# Minibinder mutations against a NodB homology domain-containing protein

The surface covered by this 64-residue binder consisted mostly of loops, drawn from both ends and the middle of a NodB homology domain-containing protein. All structures and outcomes here were computed, and none was confirmed by experiment.

Target sequence: MVPVLTKVPTEQKVVFVTIDDGAIKRDSDLALLEKNGIKASLFLAHNFIAGSSDFYRKYTAAGHLIENHTMTHNLDFIHLSYEQQKAEICGMADFEEQQFGRRPVFFRPPGGPYTMAIRKAVAECGMKAIVDWETKANAGGMDYQVGAGLRPGDIVLMHFRTEFPDDLAAFLKAQKAAGLKVVLLEDYLATP

Starting binder: MVVEPLYIFKGNIATIETVEIDPKTKTYKILKKETEPFNPDTDVIEPGPGLPIDIEDLFKLLKK

Predicted complex (target, then binder):
């Protein structure tokens, strides 16, 4: 079974940006990340990005990394059969390798919930961890499950929604207030 | 030093270890240990505080 991370235990003043889904595609979102010097882990779903691989190759060329968010983004994923769960995870991993030349190392379940069976399926499909969160930028603000600000090692959830510029602005304010540097999760962790 | 709840699932028991961790030296001290019932076949885990990872696997993920 793979481990699950909702934050990285560290005293180093770092924070990790993670962005889900991929249904809304705007060049201005990529430009906004570049303007602010942010590289993110992108948990993308096959059905949101199929036929748009050239658009997301702009992200990989800019140093972002694509991770696994299933084939269909079924919000009832935890209730699928084990074989259906495995097909959702492994199928997306295969698609990412075919389209972007890289197999994902992290998985994020649709909506975030998981079971012990899902942890096993993620391992069988070759990923190293489930990556969830304790903090998100949403609706133009920050949501903290613990405390009232960003902490060293926080994994921050965002989405490529119409509100993304406002969410990123809220994050940048919180990042500055906490004195944290954005780094890629995949660069910070030992992922062979 | 950082303090984290680590969750270890074994059979029908979840063990919660509150661990004081030095990520740089990869050393630790268990401050508190609690158990609660857990059904590995039916229980759903939501995103939240507490890491489903044992300390040795956590140290493997952390770079020196």
């Amino acid at each position: 079974m793979v481990p699950v991370l909702t934050k990285v235990p560290t005293e180093q003043k770092v924070v990790f940006v993670t962005i889900d889904d991929g249904a809304i595609k705007r060049d201005s979102d990529l430009a906004l990340l570049e303007k602010n010097g942010i590289k993110a882990s992108l948990f993308l779903a096959h059905n949101f990005i199929a036929g748009s691989s050239d658009f997301y190759r702009k992200y990989t060329a800019a140093g972002h990394l694509i991770e696994n968010h299933t084939m269909t983004h079924n919000l009832d994923f935890i209730h699928l059969s084990y074989e259906q769960q495995k097909a959702e995870i492994c199928g997306m991993a295969d698609f990412e390798e075919q389209q972007f030349g890289r197999r994902p190392v992290f998985f994020r379940p649709p909506g975030g919930p998981y079971t012990m069976a899902i942890r096993k399926a993620v391992a069988e499909c070759g990923m190293k961890a489930i990556v969830d969160w304790e903090t998100k930028a949403n609706a133009g603000g920050m949501d903290y499950q613990v405390g009232a600000g960003l902490r060293p090692g926080d994994i921050v959830l965002m989405h490529f929604r119409t509100e993304f510029p406002d969410d990123l602005a809220a994050f940048l304010k919180a990042q500055k207030a906490a004195g944290l540097k954005v780094v890629l999760l995949e660069d910070y962790l030992a992922t062979p | 030093m950082v303090v984290e709840p680590l969750y270890i699932f074994k059979g029908n028991i979840a063990t919660i270890e509150t661990v004081e961790i030095d990520p740089k030296t990869k050393t630790y001290k268990i401050l508190k240990k609690e158990t609660e019932p857990f059904n590995p076949d039916t229980d759903v885990i939501e995103p939240g505080p507490g890491l489903p990872i044992d300390i040795e696997d956590l140290f493997k993920l952390l770079k020196k």

Each design mutated the running best, initially the starting binder, and was compared with it. Only predicted improvements were carried forward.

## 1. P47V

Predicted affinity for the target following P47V was roughly maintained. Like proline, valine rested against target G112, D132 and W133, suggesting that either small nonpolar side chain could fill this loop position. Binder G48 lost its backbone hydrogen bond to target T6 at little apparent cost.

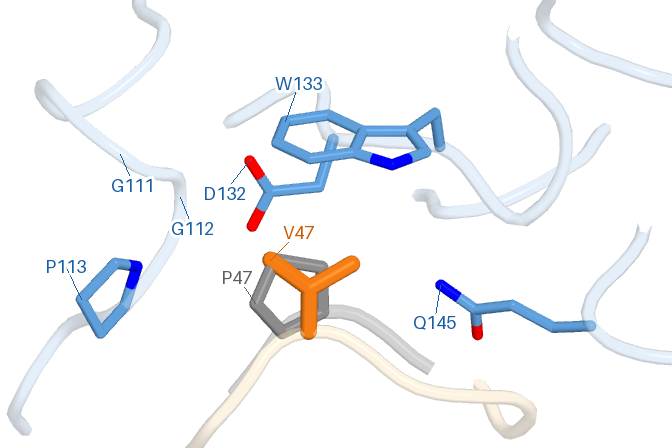
Binder P47V near target G112, D132 and W133, with the old side chain gray, the new one orange and target residues blue. The close-ups each come from a single predicted structure, whose polar contacts are dashed; the text follows the consensus of the predictions, so the two can differ.

## 2. L61V

In this binder, L61V reduced predicted binding. The helix position kept its backbone hydrogen bond to target A190, but lost leucine's contacts with target P3 and L5. Valine was probably too short to reach that hydrophobic patch.

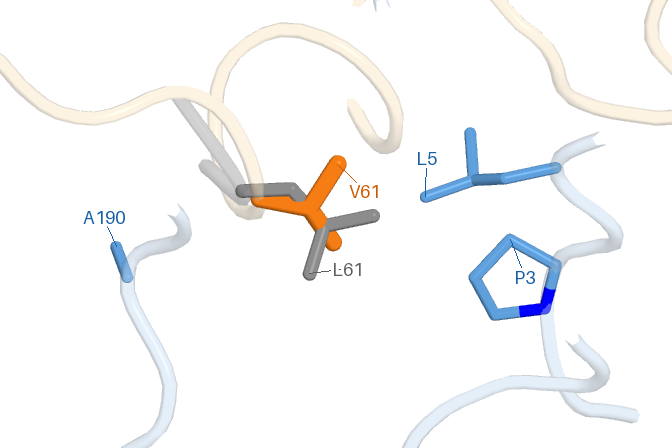
Binder L61V with target P3, L5 and A190.

## 3. K60I

The K60I variant showed improved predicted binding and became the running best. Both residues at this helix position only grazed target A190, so direct contacts did not explain the gain. The binder's tail shifted: K64 settled against target L189 and A190, while binder K63 let go of target D187, Y188 and L189.

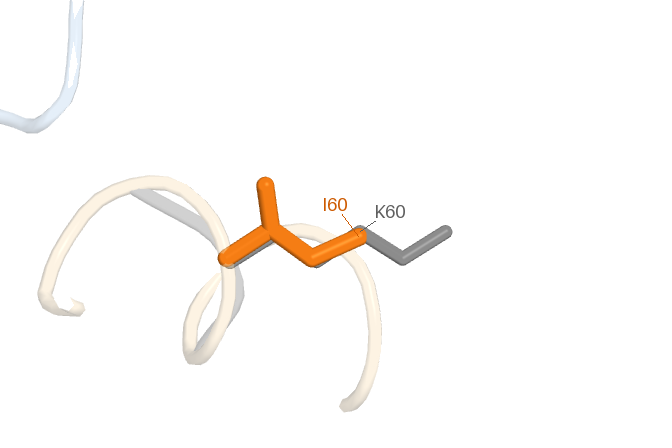
Binder K60I, with no target residue near enough to be drawn.

## 4. F38Y

The F38Y variant's affinity was estimated to be close to that of the running best. Either aromatic ring lay against target M116 from this binder loop. Methionine's flexible, sulfur-containing side chain pairs well with such rings, and the added hydroxyl seemed to matter little.

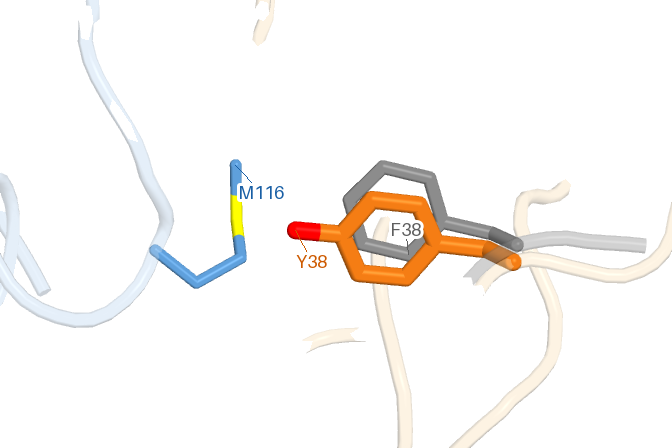
Binder F38Y beside target M116.

## 5. F38L

Modeling F38L suggested greatly impaired binding. Leucine made no stable contact with the target, so target M116 apparently needed the reach or flat face of a ring here. Binder L51 and L61 also lost contact with target T6 and L5, respectively, while binder D43 picked up target T115.

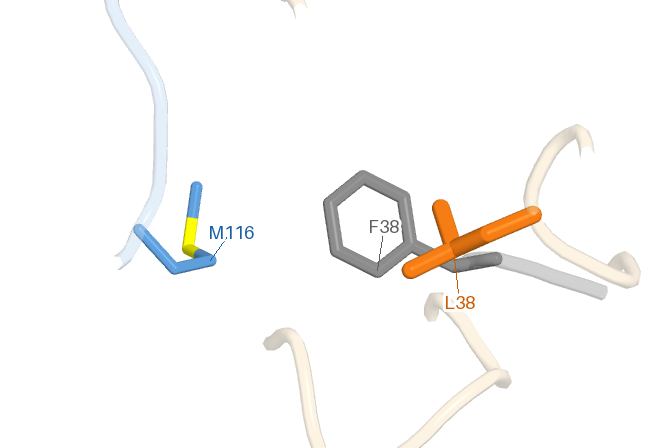
Binder F38L beside target M116.

## 6. V2T/P49S

Following V2T/P49S, predicted affinity decreased sharply. In the binder's first strand, valine had leaned on target P9, whereas threonine only brushed target P9, T10 and E11. In the loop, serine lost proline's contacts with target E134 and V146. Backbone hydrogen bonds from binder G48 to target T6 and from binder P52 to target V4 also disappeared. Both mutations traded nonpolar surface for a hydroxyl, and their effects could not be separated.

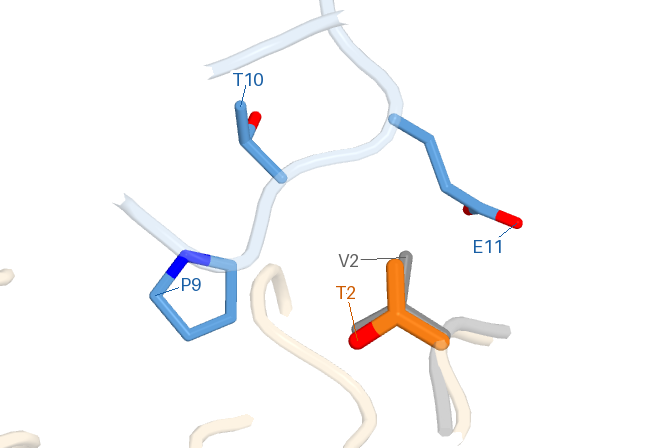
Binder V2T with target P9, T10 and E11.

## 7. P40F

P40F did not appreciably alter predicted binding. Proline in this binder loop had scarcely reached target M116, while phenylalanine contacted target M1, M116 and K120. The added contact brought no clear benefit, perhaps because it lay at the rim of the interface.

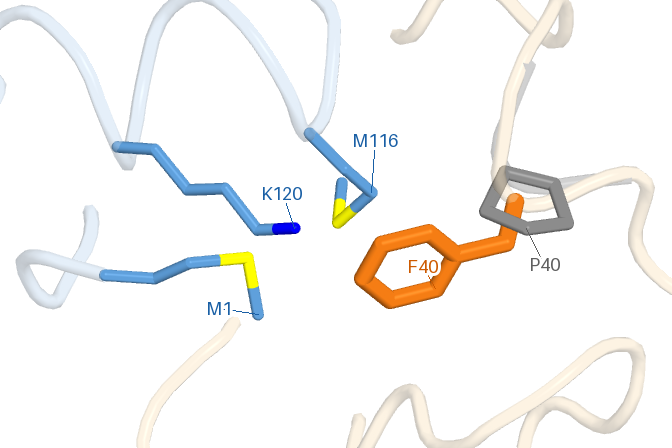
Binder P40F with target M1, M116 and K120.

## 8. P52V/I53T

The P52V/I53T variant showed improved binding in the prediction and became the running best. Binder V52 kept the backbone hydrogen bond and contact with target V4, and lay against target R119 in place of proline's backbone hydrogen bond to it. Binder T53 touched target P3 more lightly than isoleucine had.

Nearby, binder G50 gained backbone hydrogen bonds to target T6 and E134, although binder L51 lost target T6 and binder K64 lost target L189 and A190. Removing proline's constraint may have let the loop settle better, but neither mutation was tested alone.

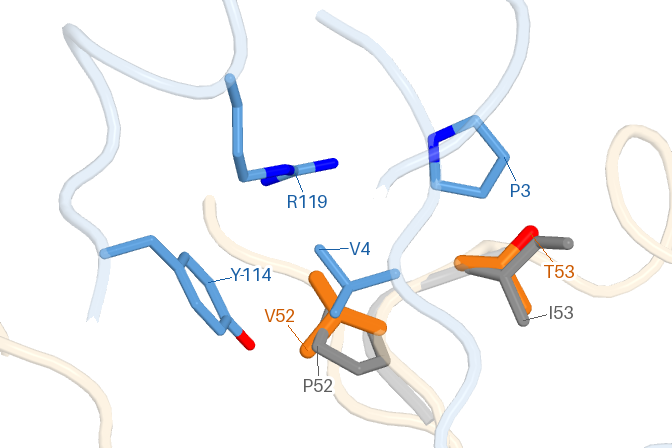
Binder P52V/I53T with target P3, V4, Y114 and R119.

## 9. L51V/V52T

The L51V/V52T variant's affinity was estimated to be far below that of the running best. In the binder loop, the shorter V51 still met target L5 and P9 but no longer reached target K7, which also lost contact with binder E4. Binder T52 stayed paired with target V4, exchanging contact with target R119 for a hydrogen bond to target Y114. This design alone could not assign the loss to either mutation.

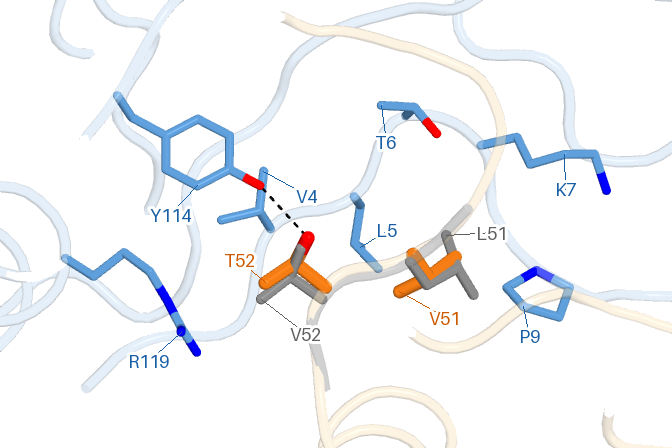
Binder L51V/V52T with target V4, L5, K7, P9, Y114 and R119.

## 10. I60K

When modeled, I60K appeared to enhance binding, and it became the running best. The restored lysine still only skimmed target A190. Binder K63 gained hydrogen bonds to the backbones of target E186 and Y188, and the backbone of binder K64 bonded to target Q12, while binder G50 lost target E134 and binder L61 lost target P3. Since the opposite mutation had also been favored, the gains plausibly reflected tail placement in each background more than a side-chain preference.

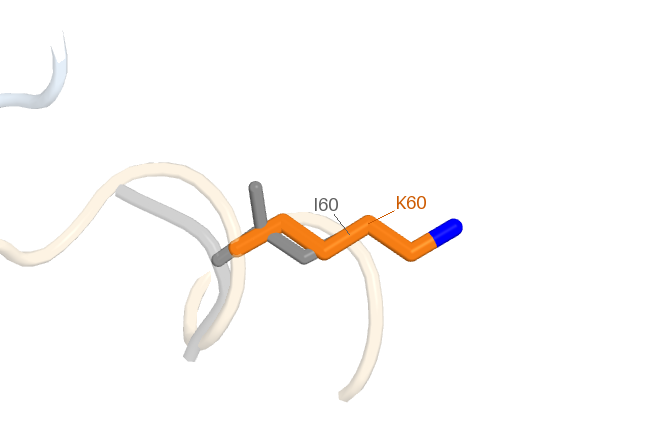
Binder I60K, with no target residue close enough to appear.

## 11. F9N/P47V

Predicted affinity following F9N/P47V fell steeply. Asparagine in the binder's first strand still touched target M116, but offered a small polar amide in place of a ring. Binder V47 kept proline's partners. Binder I45 lost target M116, and binder G48 and P49 lost target T6 and E134, respectively. P47V alone had been tolerated, making F9N the likelier cause, though that comparison used an earlier background.

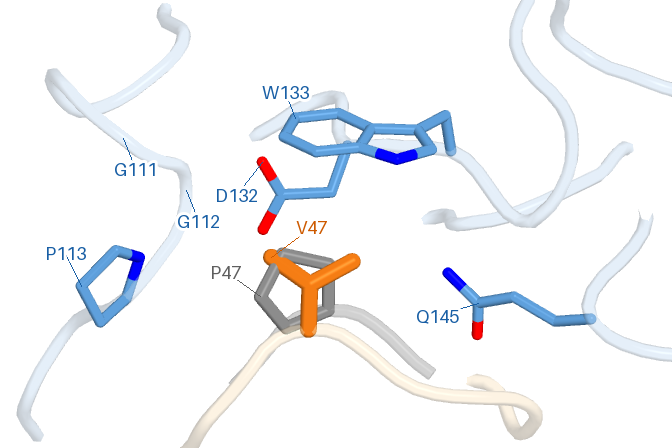
Binder P47V with target G112, D132 and W133.

## 12. F38I

In this background, F38I reduced predicted binding. Like leucine, isoleucine failed to hold target M116, reinforcing the inference that hydrophobicity without a ring was insufficient here. Binder L61 and L62 also lost target L189 and P9, respectively.

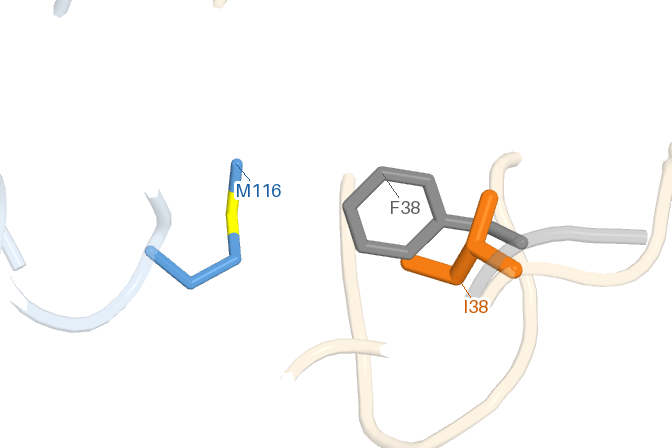
Binder F38I beside target M116.

## 13. L51N

The L51N variant showed reduced predicted binding. Leucine had nestled against target L5, K7 and P9. Asparagine kept target L5 and formed hydrogen bonds to target T6 and the backbone of target K7, but gave up target P9. These bonds probably could not repay the lost nonpolar contact and the cost of taking an amide out of water.

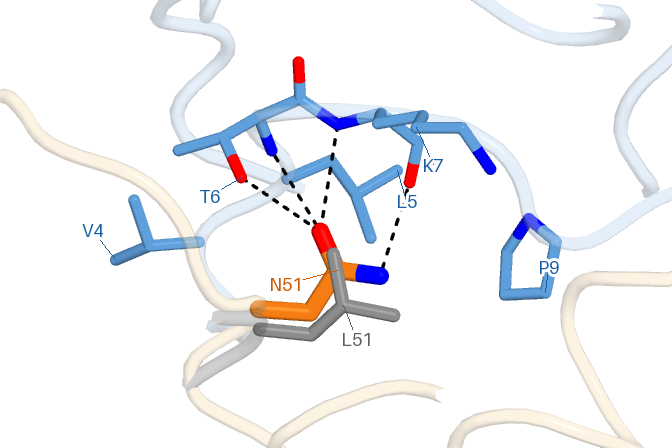
Binder L51N with target L5, T6, K7 and P9.

## 14. L58I

The L58I variant's affinity was estimated to be much lower than that of the running best. Isoleucine kept target P9 and added target L5, so its own contacts did not explain the drop. Binder E4, P49 and L51 lost contact with target P9, Q145 and K7, respectively. Branching close to the backbone may have fitted the helix poorly and displaced surrounding residues.

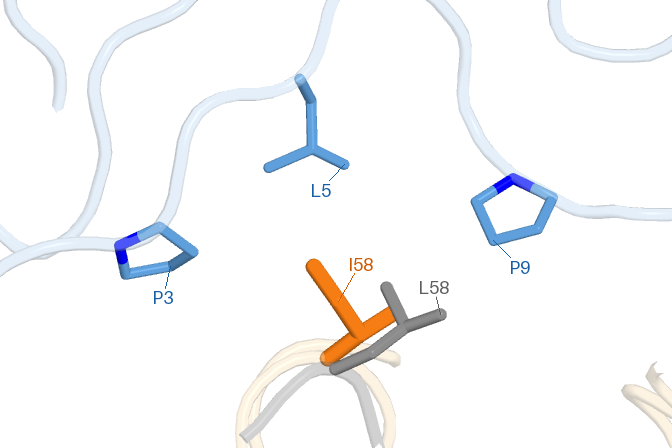
Binder L58I with target P3, L5 and P9.

## 15. V52T

Modeled alone, V52T appeared to leave binding largely unaffected. Threonine, similar to valine in shape, preserved the backbone pairing with target V4 and the contact with target R119, and added a hydrogen bond to target Y114. This pointed to L51V, or the combination, as the problem in design 9, although the backgrounds differed at binder position 60.

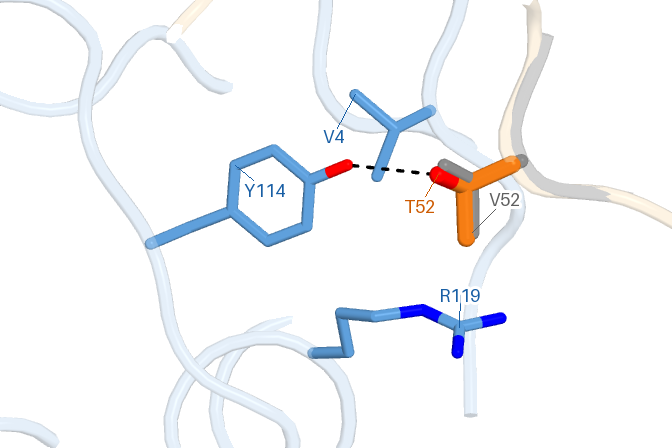
Binder V52T with target V4, Y114 and R119.

## 16. L61F

Predicted affinity following L61F stayed about level. Phenylalanine kept the backbone hydrogen bond to target A190 and exchanged leucine's contacts with target L5 and L189 for target P3, K128, A129 and P192. Unlike valine, it seemed large enough to find compensating contacts.

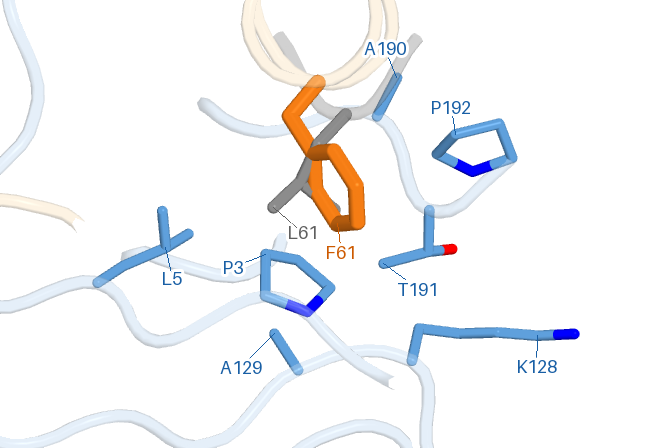
Binder L61F with target P3, L5, K128, A129, A190 and P192.

## The best design and what the predictions favored

Design 10 was the best overall, with a confidently modeled interface and far better predicted binding than the start. Because binder position 60 had returned to lysine, only P52V/I53T remained.

Final binder: MVVEPLYIFKGNIATIETVEIDPKTKTYKILKKETEPFNPDTDVIEPGPGLVTDIEDLFKLLKK

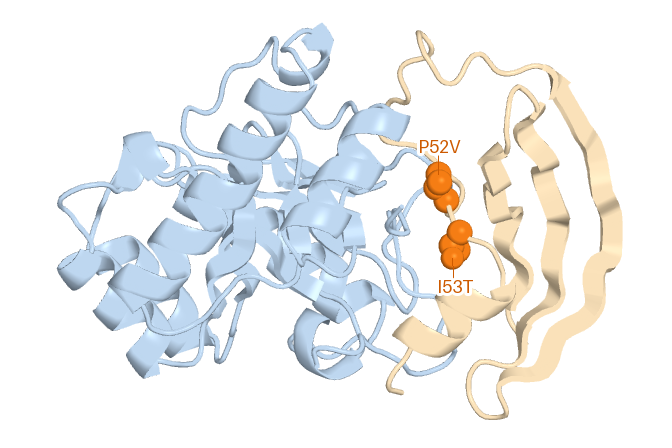
The final complex, with the target pale blue, the binder pale orange and side chains that differ from the start as orange spheres.

Against target M116, the predictions favored an aromatic ring at binder position 38 and probably at position 9. Along target L5 to P9, they favored leucine at binder positions 51 and 58, with leucine or phenylalanine at nearby position 61. Backbone hydrogen bonds joined binder I45, V52 and L61 to target Y114, V4 and A190, respectively, and binder E4 formed a salt bridge with target K7.

Valine at binder position 52, introduced together with T53, was favored and could be exchanged for threonine. Binder position 47 accepted proline or valine, enlarging position 40 gained nothing clear, and position 60 showed no consistent preference. The predictions argued against aliphatic replacements for binder F38, a shorter or polar residue at 51, isoleucine at 58, valine at 61, and making binder V2 and P49 polar together.